Target, a cell wall surface anchor family domain protein from Clostridioides difficile: MKNLSKKAVILSLSLVVVSPLVHKINAQDIEKNREVRYETRKANNLENMTMEEAFPDENFRKVICDKLSILDDGNPIGISQKAIIESTKGLTLGSKSIKNLSGINYFIGLENFSCRGNNLTSLDLSSNINLKELYCNENQLTSLDLSNNRELTTLHCGENNLTT
Starting design, a minibinder of 71 residues: SPKAERMWELENDLSNAKTFRDVAQAFIDSKKASPNSGGYKKEIEDNEAKYVIQVGKIAKITRLIEELEAA

Here is the predicted structure of the unmutated complex.
């Protein structure tokens, strides 16, 4: 009963919590789809996140705060800080003992990226579609999926656990 | 080579600093043009400080590039 009414309510007021589009729908499928769309939109909204929430790896977060002059003070990321992150074209994270690059997906304008010499076992760059140069050598990567990085012209991926 | 790798890092840092300077300036210009600019005083001041930081970074990185090229 409640699940159907939650699914039906969302259209007109654009409550931050819920997705705005609901028409002629299978109630169970729609609730699942709306929750997925809501979580996807929420996950992509930096302005509602702290630096710790956006960048959970402490070593990665420290480098980002330093390079972008953003304070890690527990306050939500502001509009100007979001603009800085999204407009960053080059990011050099060499030898920072980084294990987890969660948050790299917010660097949607990234063209030149080095994570050389870290402790990465995986690397998800599927959101970094403008990437042209990648240095990910000297990590512990067992696979590397670059199928969304169609502009890539330079790749250094040696000294990993890949089959090369 | 190590020199080429260092140059690549410096050129990326320089490009970022120029972008961040320009983003800060664009934010300032946009909010000062607003009839409601008084409501953004803190954010304008924060971005003015960010602009100054980036100008300083540009100068420093430019000098480092010149030193690396001369070596």
């Amino acid at each position: 009963m409640k699940n159907l009414s939650k699914k039906a309510v969302i259209l007109s007021l654009s409550l931050v919590v819920v997705s705005p589009l609901v028409h002629k729908i299978n109630a169970q499928d729609i609730e699942k789809n709306r929750e997925v769309r809501y979580e996807t939109r929420k996950a992509n909204n930096l302005e509602n996140m702290t630096m710790e929430e956006a960048f959970p790896d402490e070593n990665f977060r420290k480098v980002i705060c330093d390079k972008l002059s953003i304070l890690d003070d527990g306050n939500p990321i502001g509009i100007s800080q979001k603009a800085i992150i999204e407009s960053t074209k080059g990011l050099t994270l060499g030898s920072k003992s980084i294990k987890n690059l969660s948050g790299i997906n917010y660097f949607i304008g990234l063209e030149n990226f080095s994570c050389r010499g870290n402790n990465l076992t995986s690397l998800d760059l599927s959101s970094n579609i403008n990437l042209k140069e990648l240095y990910c050598n000297e990590n512990q990567l067992t696979s590397l999926d670059l199928s969304n990085n169609r502009e890539l012209t330079t790749l250094h991926c040696g000294e990993n656990n890949l089959t090369t | 080579s190590p020199k080429a790798e260092r140059m690549w890092e410096l050129e990326n840092d320089l490009s970022n600093a120029k972008t961040f300077r320009d983003v800060a300036q664009a934010f300032i210009d946009s909010k000062k043009a607003s009839p409601n600019s008084g409501g953004y005083k803190k954010e304008i001041e924060d971005n003015e400080a960010k602009y100054v930081i980036q100008v300083g970074k540009i100068a420093k990185i430019t000098r480092l590039i010149e030193e690396l090229e001369a070596a």

The target sequence may be one domain of a larger protein. The site combines two surfaces. One is built from strands and includes G90, L91, T92, N112, F113, S114, E133 and Y135 of the target. The other is helical, with D66, K67, L68, I79, S80, A83, I84 and S87, and the loop residues S69, T88, K89 and R116 complete the site. It therefore offers exposed polar groups, charges of both signs and a few greasy patches. The binder meets it with two helices. In the starting design, helix 1 supplies E5, W8, E9, N12, D13, N16 and F20, while helix 2 adds K50 and K57.

Everything that follows, the structures as well as the verdicts on binding, was computed from models of the complex; nothing was measured in a laboratory. The starting design served as the first reference, and each variant was compared with the reference of its moment.

The first variant carried two substitutions in helix 1, N16W and T19Y. It came out far behind in the prediction, and the starting design stayed the reference. In the reference, the side chain of N16 hydrogen-bonded to the backbone of target K89 and G90 and lay against G90, while T19 made only slight contact with S87. The variant's modelled placement was too uncertain to show what W16 or Y19 did instead. Swapping a compact amide for a large indole may have cost the backbone hydrogen bonds, but the two changes came together and neither can be blamed alone.

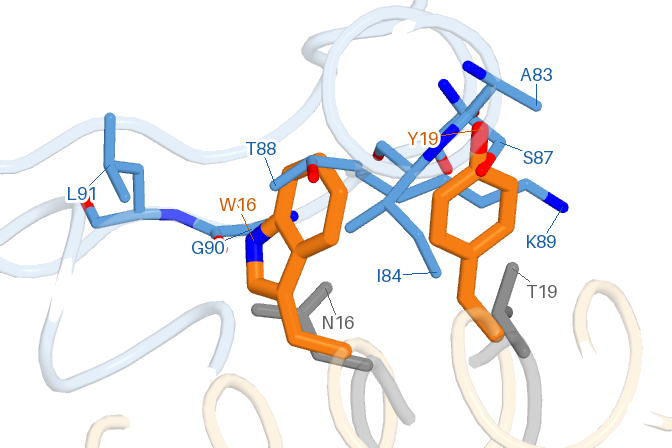
N16W and T19Y on the binder, with the old side chains in gray, the new ones in orange and target residues including S87, K89 and G90 in blue. In every panel, a dashed line is a polar contact in that particular model; the description keeps to bonds found in a majority of the models.

The next variant replaced an acid on helix 1 with a greasy side chain, E9I. It came out level with the reference in the prediction and was not carried forward. E9 had rested against target T92, and I9 did the same. The negative charge had no salt bridge in the reference, which may be why its loss mattered so little.

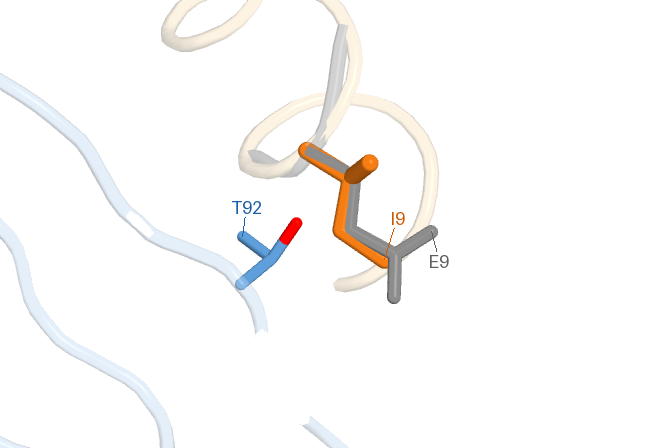
E9I, shown beside target residue T92.

Position 16 was then changed by itself, with N16Y. This variant came out behind, and the reference was unchanged. The contacts at stake were again the side-chain hydrogen bonds from N16 to the backbone of target K89 and G90, together with the packing on G90. No reliable placement was predicted for Y16. Tyrosine is polar at its tip but far bulkier than asparagine, so size is a plausible part of the difficulty.

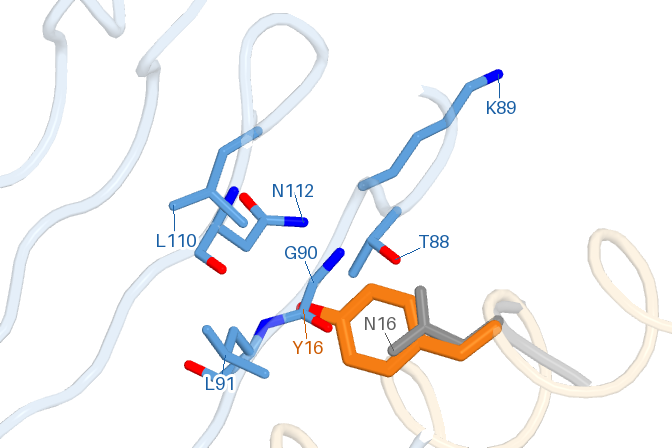
N16Y, with target residues K89, G90 and N112 among those drawn.

Another variant paired two helix 1 substitutions, W8E and N12D. It came out behind in the prediction, so the starting design remained the reference. W8 had the broadest contact in the interface, packing against target T92, N112, F113, S114, E133 and Y135 and hydrogen-bonding to E133. N12 packed on G90 and N112 and hydrogen-bonded to N112. Neither new side chain could be placed with confidence. Glutamate gives up the aromatic surface of tryptophan and brings a negative charge near the target's own E133, a likely handicap, though the pair does not show how much N12D contributed.

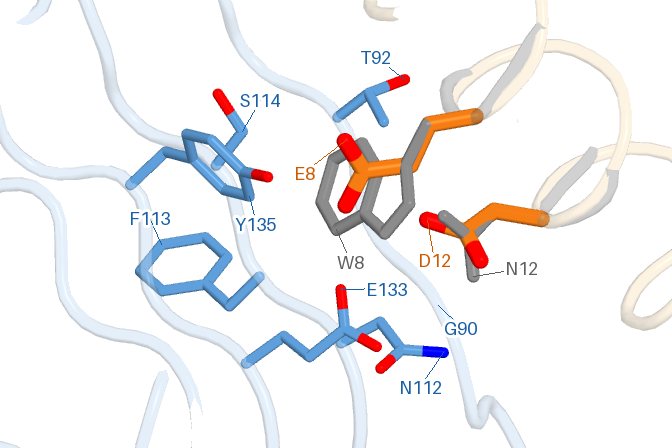
W8E and N12D, with target residues G90, T92, N112, E133 and Y135 among those drawn.

Position 16 was also tried with a purely hydrophobic side chain, N16I. The variant came out behind, and the reference held. N16 had been bonded through its side chain to the backbone of target K89 and G90; the model gave no dependable position for I16. Isoleucine's side chain cannot hydrogen-bond at all, which probably counted against it here.

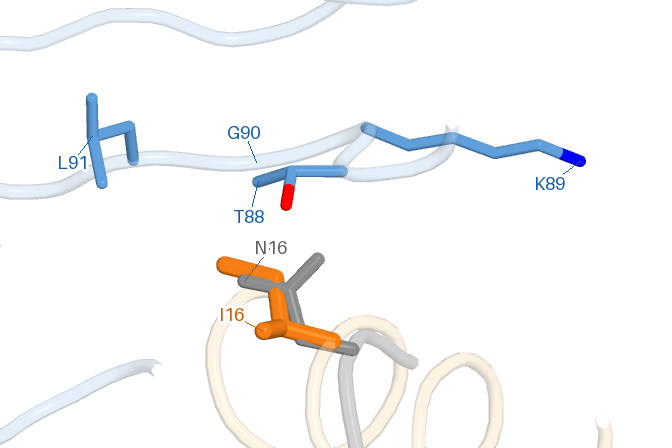
N16I, with target residues T88, K89, G90 and L91.

A further double variant joined W8E on helix 1 to I53K on helix 2. It came out behind in the prediction and was set aside. W8 again stood to lose its packing across T92, N112, F113, S114, E133 and Y135 of the target, along with its hydrogen bond to E133. I53 had no lasting contact with the target, and neither replacement was placed reliably. The loss of aromatic surface at position 8 may have contributed, but the effect of I53K cannot be separated from it.

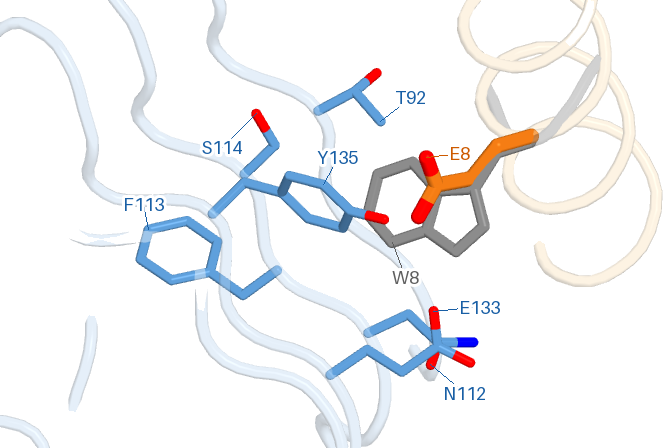
W8E, drawn with target residues T92, N112, F113, S114, E133 and Y135.

The next variant made a small change further along helix 1, V23I. It came out ahead in the prediction and became the new reference. V23 had only grazed target A83 and S87, whereas I23 packed on A83 and I84. The modelled pose moved as well: F27 now packed on A83, and K57 gained a hydrogen bond to the backbone of D66, while N16 lost its bond to the backbone of K89 but kept the one to G90. Isoleucine's extra bulk probably helped it to reach this nonpolar patch.

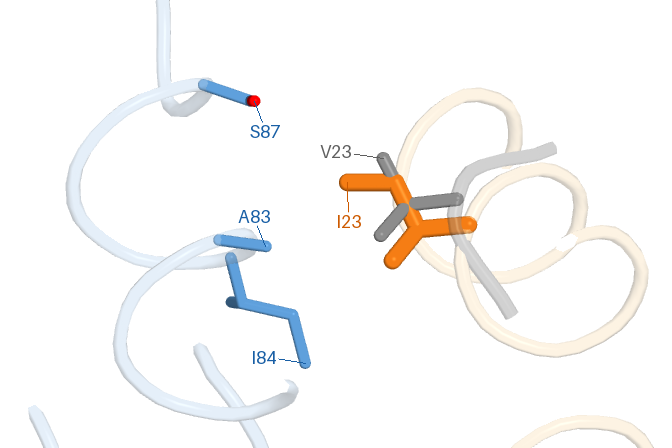
V23I, beside target residues A83, I84 and S87.

On this new reference, W8E was tried alone. It came out far behind, and the V23I design stayed in place. W8 still packed on T92, N112, F113, S114, E133 and Y135 of the target and hydrogen-bonded to E133; E8 had no trustworthy position. With no partner substitution to share the blame, the predicted loss belongs to this exchange. A small, charged side chain seems a poor stand-in for a broad aromatic one, particularly near an acidic target residue.

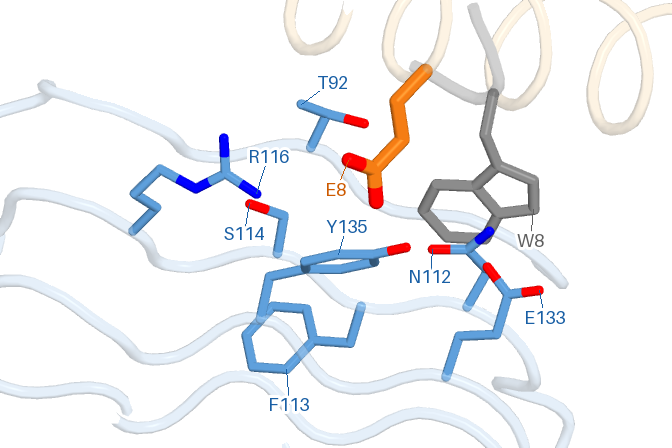
W8E, with target residues T92, N112, R116, E133 and Y135 among those drawn.

Two helix 2 substitutions followed together, N47L and I61T. The variant came out ahead in the prediction and was carried forward as the reference. The contacts do not explain why. L47 touched target S80 as lightly as N47 had, position 61 had no steady contact before or after, and the shifted pose even lost the hydrogen bond from K50 to S80. The improvement belongs to the pair, with no way to divide it.

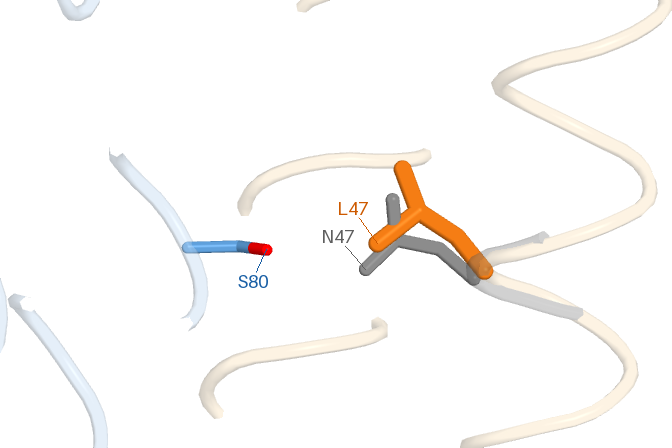
N47L, beside target residue S80.

Helix 1 was then altered at an aromatic position, F20W. The variant came out behind, and the reference was kept. F20 had packed on target L68, I84 and T88, while W20 retained only I84. Both side chains are aromatic, so the larger size of tryptophan may be what suited this spot less well.

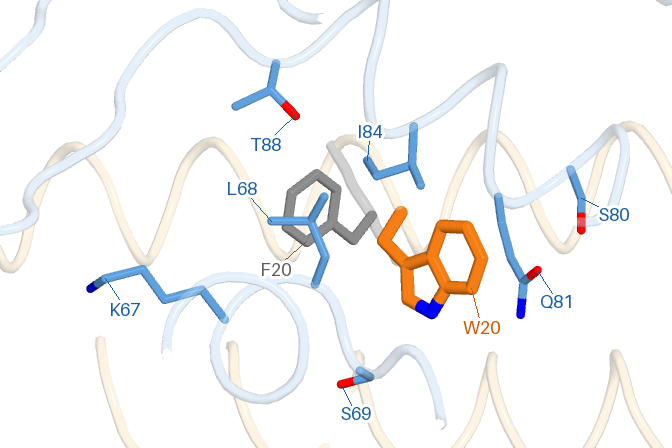
F20W, with target residues L68, S69, I84 and T88 among those drawn.

The next variant put a hydrophobic side chain at position 12, N12I. It came out ahead in the prediction and became the reference. N12 had packed on target G90 and N112 and hydrogen-bonded to N112. I12 kept only the packing on G90, and W8 lost its contact with F113. The contact list thus grew shorter while the predicted binding improved. One possible reason is that isoleucine pays less than asparagine for leaving water, though the contacts themselves do not show this.

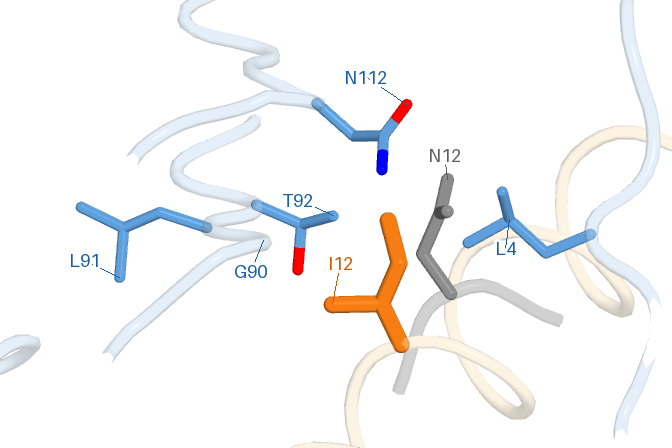
N12I, with target residues G90, L91, T92 and N112 among those drawn.

A large aromatic side chain was then introduced on helix 1 with D22F. The variant came out level with the reference and was not adopted. D22 had no steady target contact; F22 packed on target V9. The pose shifted, and contacts were exchanged elsewhere. I12 gained N112, F20 gained S69 and Y40 gained I79, but F20 lost L68, F27 lost A83 and K57 lost its hydrogen bond to S69. The new hydrophobic contact was perhaps offset by these losses.

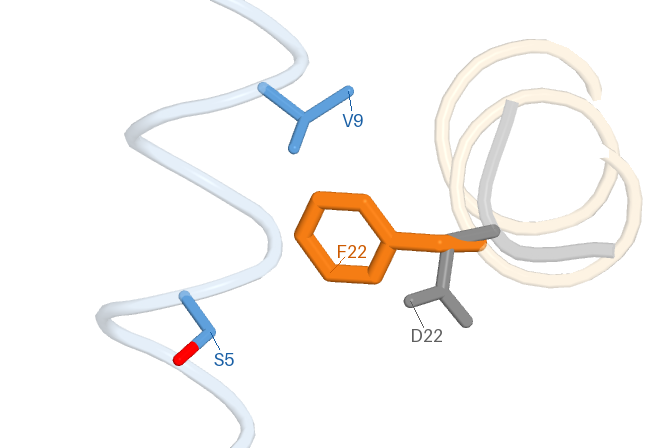
D22F, beside target residues S5 and V9.

Position 23 was revisited with a polar side chain, I23Q. The variant came out far behind in the prediction, leaving the reference as it was. I23 had packed on target A83 and I84, but Q23 merely brushed S87. F27 also lost its packing on I79 and A83. Some contacts appeared elsewhere: E5 packed on Y135, E9 formed a salt bridge with R116, and I12 reached N112. These did not make up the difference, which is consistent with a nonpolar patch favoring a nonpolar partner.

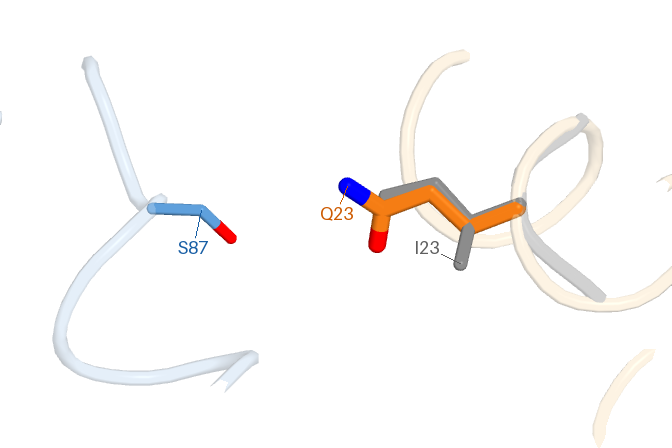
I23Q, beside target residue S87.

On helix 2, leucine was exchanged for another hydrophobic residue, L47M. The variant came out far behind, and the reference did not change. Both L47 and M47 made only slight contact with target S80, so the direct contact explains nothing. The pose moved, however: I23 lost A83, and F27 lost both I79 and A83, while K50 gained a hydrogen bond to the backbone of S69. The damage appeared away from the substituted residue, and its cause remains unclear.

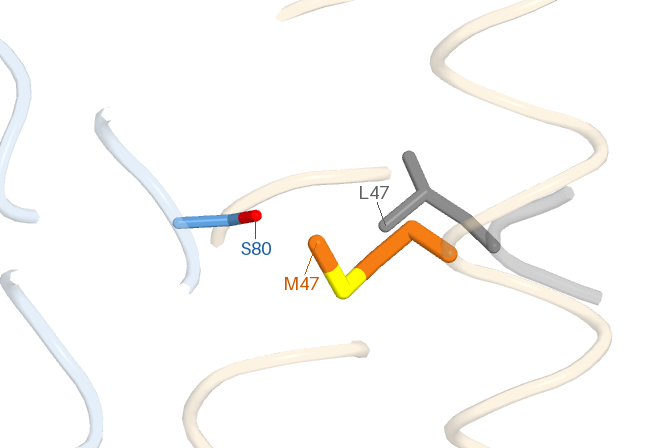
L47M, beside target residue S80.

Position 12 was next trimmed slightly, with I12V. The variant came out behind in the prediction, and I12 was retained in the reference. I12 had packed on target G90; V12 packed on G90 and also on T92, in a shifted pose. An additional contact therefore did not bring better predicted binding. Valine's smaller hydrophobic surface may be one reason.

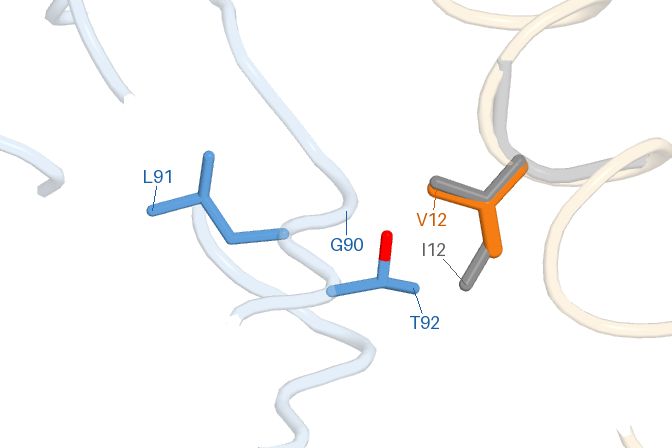
I12V, beside target residues G90, L91 and T92.

The next variant removed a positive charge from helix 2, K50M. It came out ahead in the prediction and replaced the reference. K50 had only light contact with target S80 and Q81, whereas M50 packed on S69 after the pose shifted. Methionine keeps a long side chain without a charge that must stay solvated, which may suit this contact better.

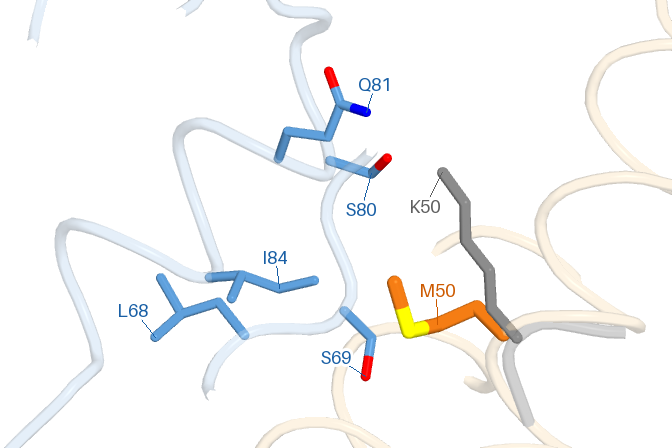
K50M, with target residues L68, S69, S80 and Q81 among those drawn.

That K50M variant is the overall best, carrying N12I, V23I, N47L, K50M and I61T relative to the start. It came out far ahead of the starting design in the prediction, with a confidently modelled interface.

Overall best design: SPKAERMWELEIDLSNAKTFRDIAQAFIDSKKASPNSGGYKKEIEDLEAMYVIQVGKIAKTTRLIEELEAA

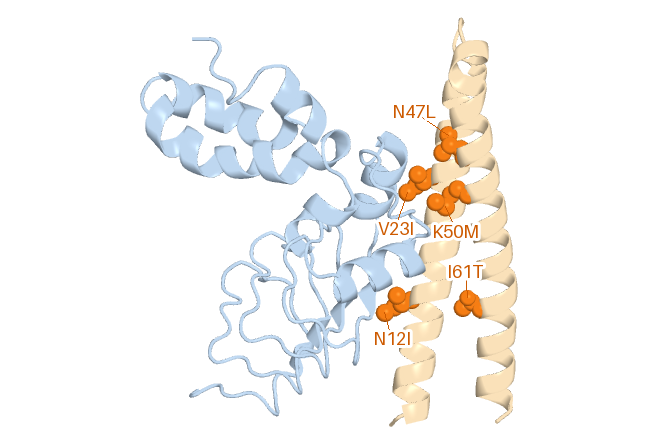
The whole final complex, with the target in pale blue, the binder in pale orange and the side chains that differ from the start as orange spheres.

What the predictions favor is a helix 1 whose side chains change character along the site. At the strand surface, position 8 calls for a broad aromatic: W8 packs on target T92, N112, S114 and Y135 and hydrogen-bonds to E133, and every variant with glutamate there fell behind, including the one that changed nothing else. Position 12, against G90, favors isoleucine over both asparagine and the smaller valine; aspartate was tried only alongside W8E, so it remains unjudged. Position 16 favors asparagine, whose side chain hydrogen-bonds to the backbone of G90. Tyrosine and isoleucine each fell behind there, and tryptophan did so in company with T19Y.

Toward the helical surface, phenylalanine at position 20 packs on L68, I84 and T88 and was preferred to tryptophan. Position 23 wants a hydrophobic side chain with enough reach for A83 and I84: isoleucine was favored over valine, and glutamine fared much worse. F27 adds packing on I79, S80 and A83, although it was never varied itself.

Helix 2 has a quieter role. Methionine at position 50, resting on S69, was favored over lysine. Leucine at 47 was strongly favored over methionine, but its advantage over asparagine was seen only together with I61T, and its own contacts explain neither result. Q54 and K57 supply hydrogen bonds to S69, and K57 also bonds to the backbone of D66; neither was tested by substitution.

Charge is best kept where it has a partner, as in the modelled salt bridges of E5 with R116 and D13 with K67, though these too were left untested. At position 9, glutamate and isoleucine were predicted to serve about equally well. The main things to avoid are an acid in place of W8, a bulky or purely hydrophobic replacement for N16, and a polar side chain at 23. Counting contacts is an unreliable guide: N12I gained in the prediction while losing some, and I12V fell behind while adding one.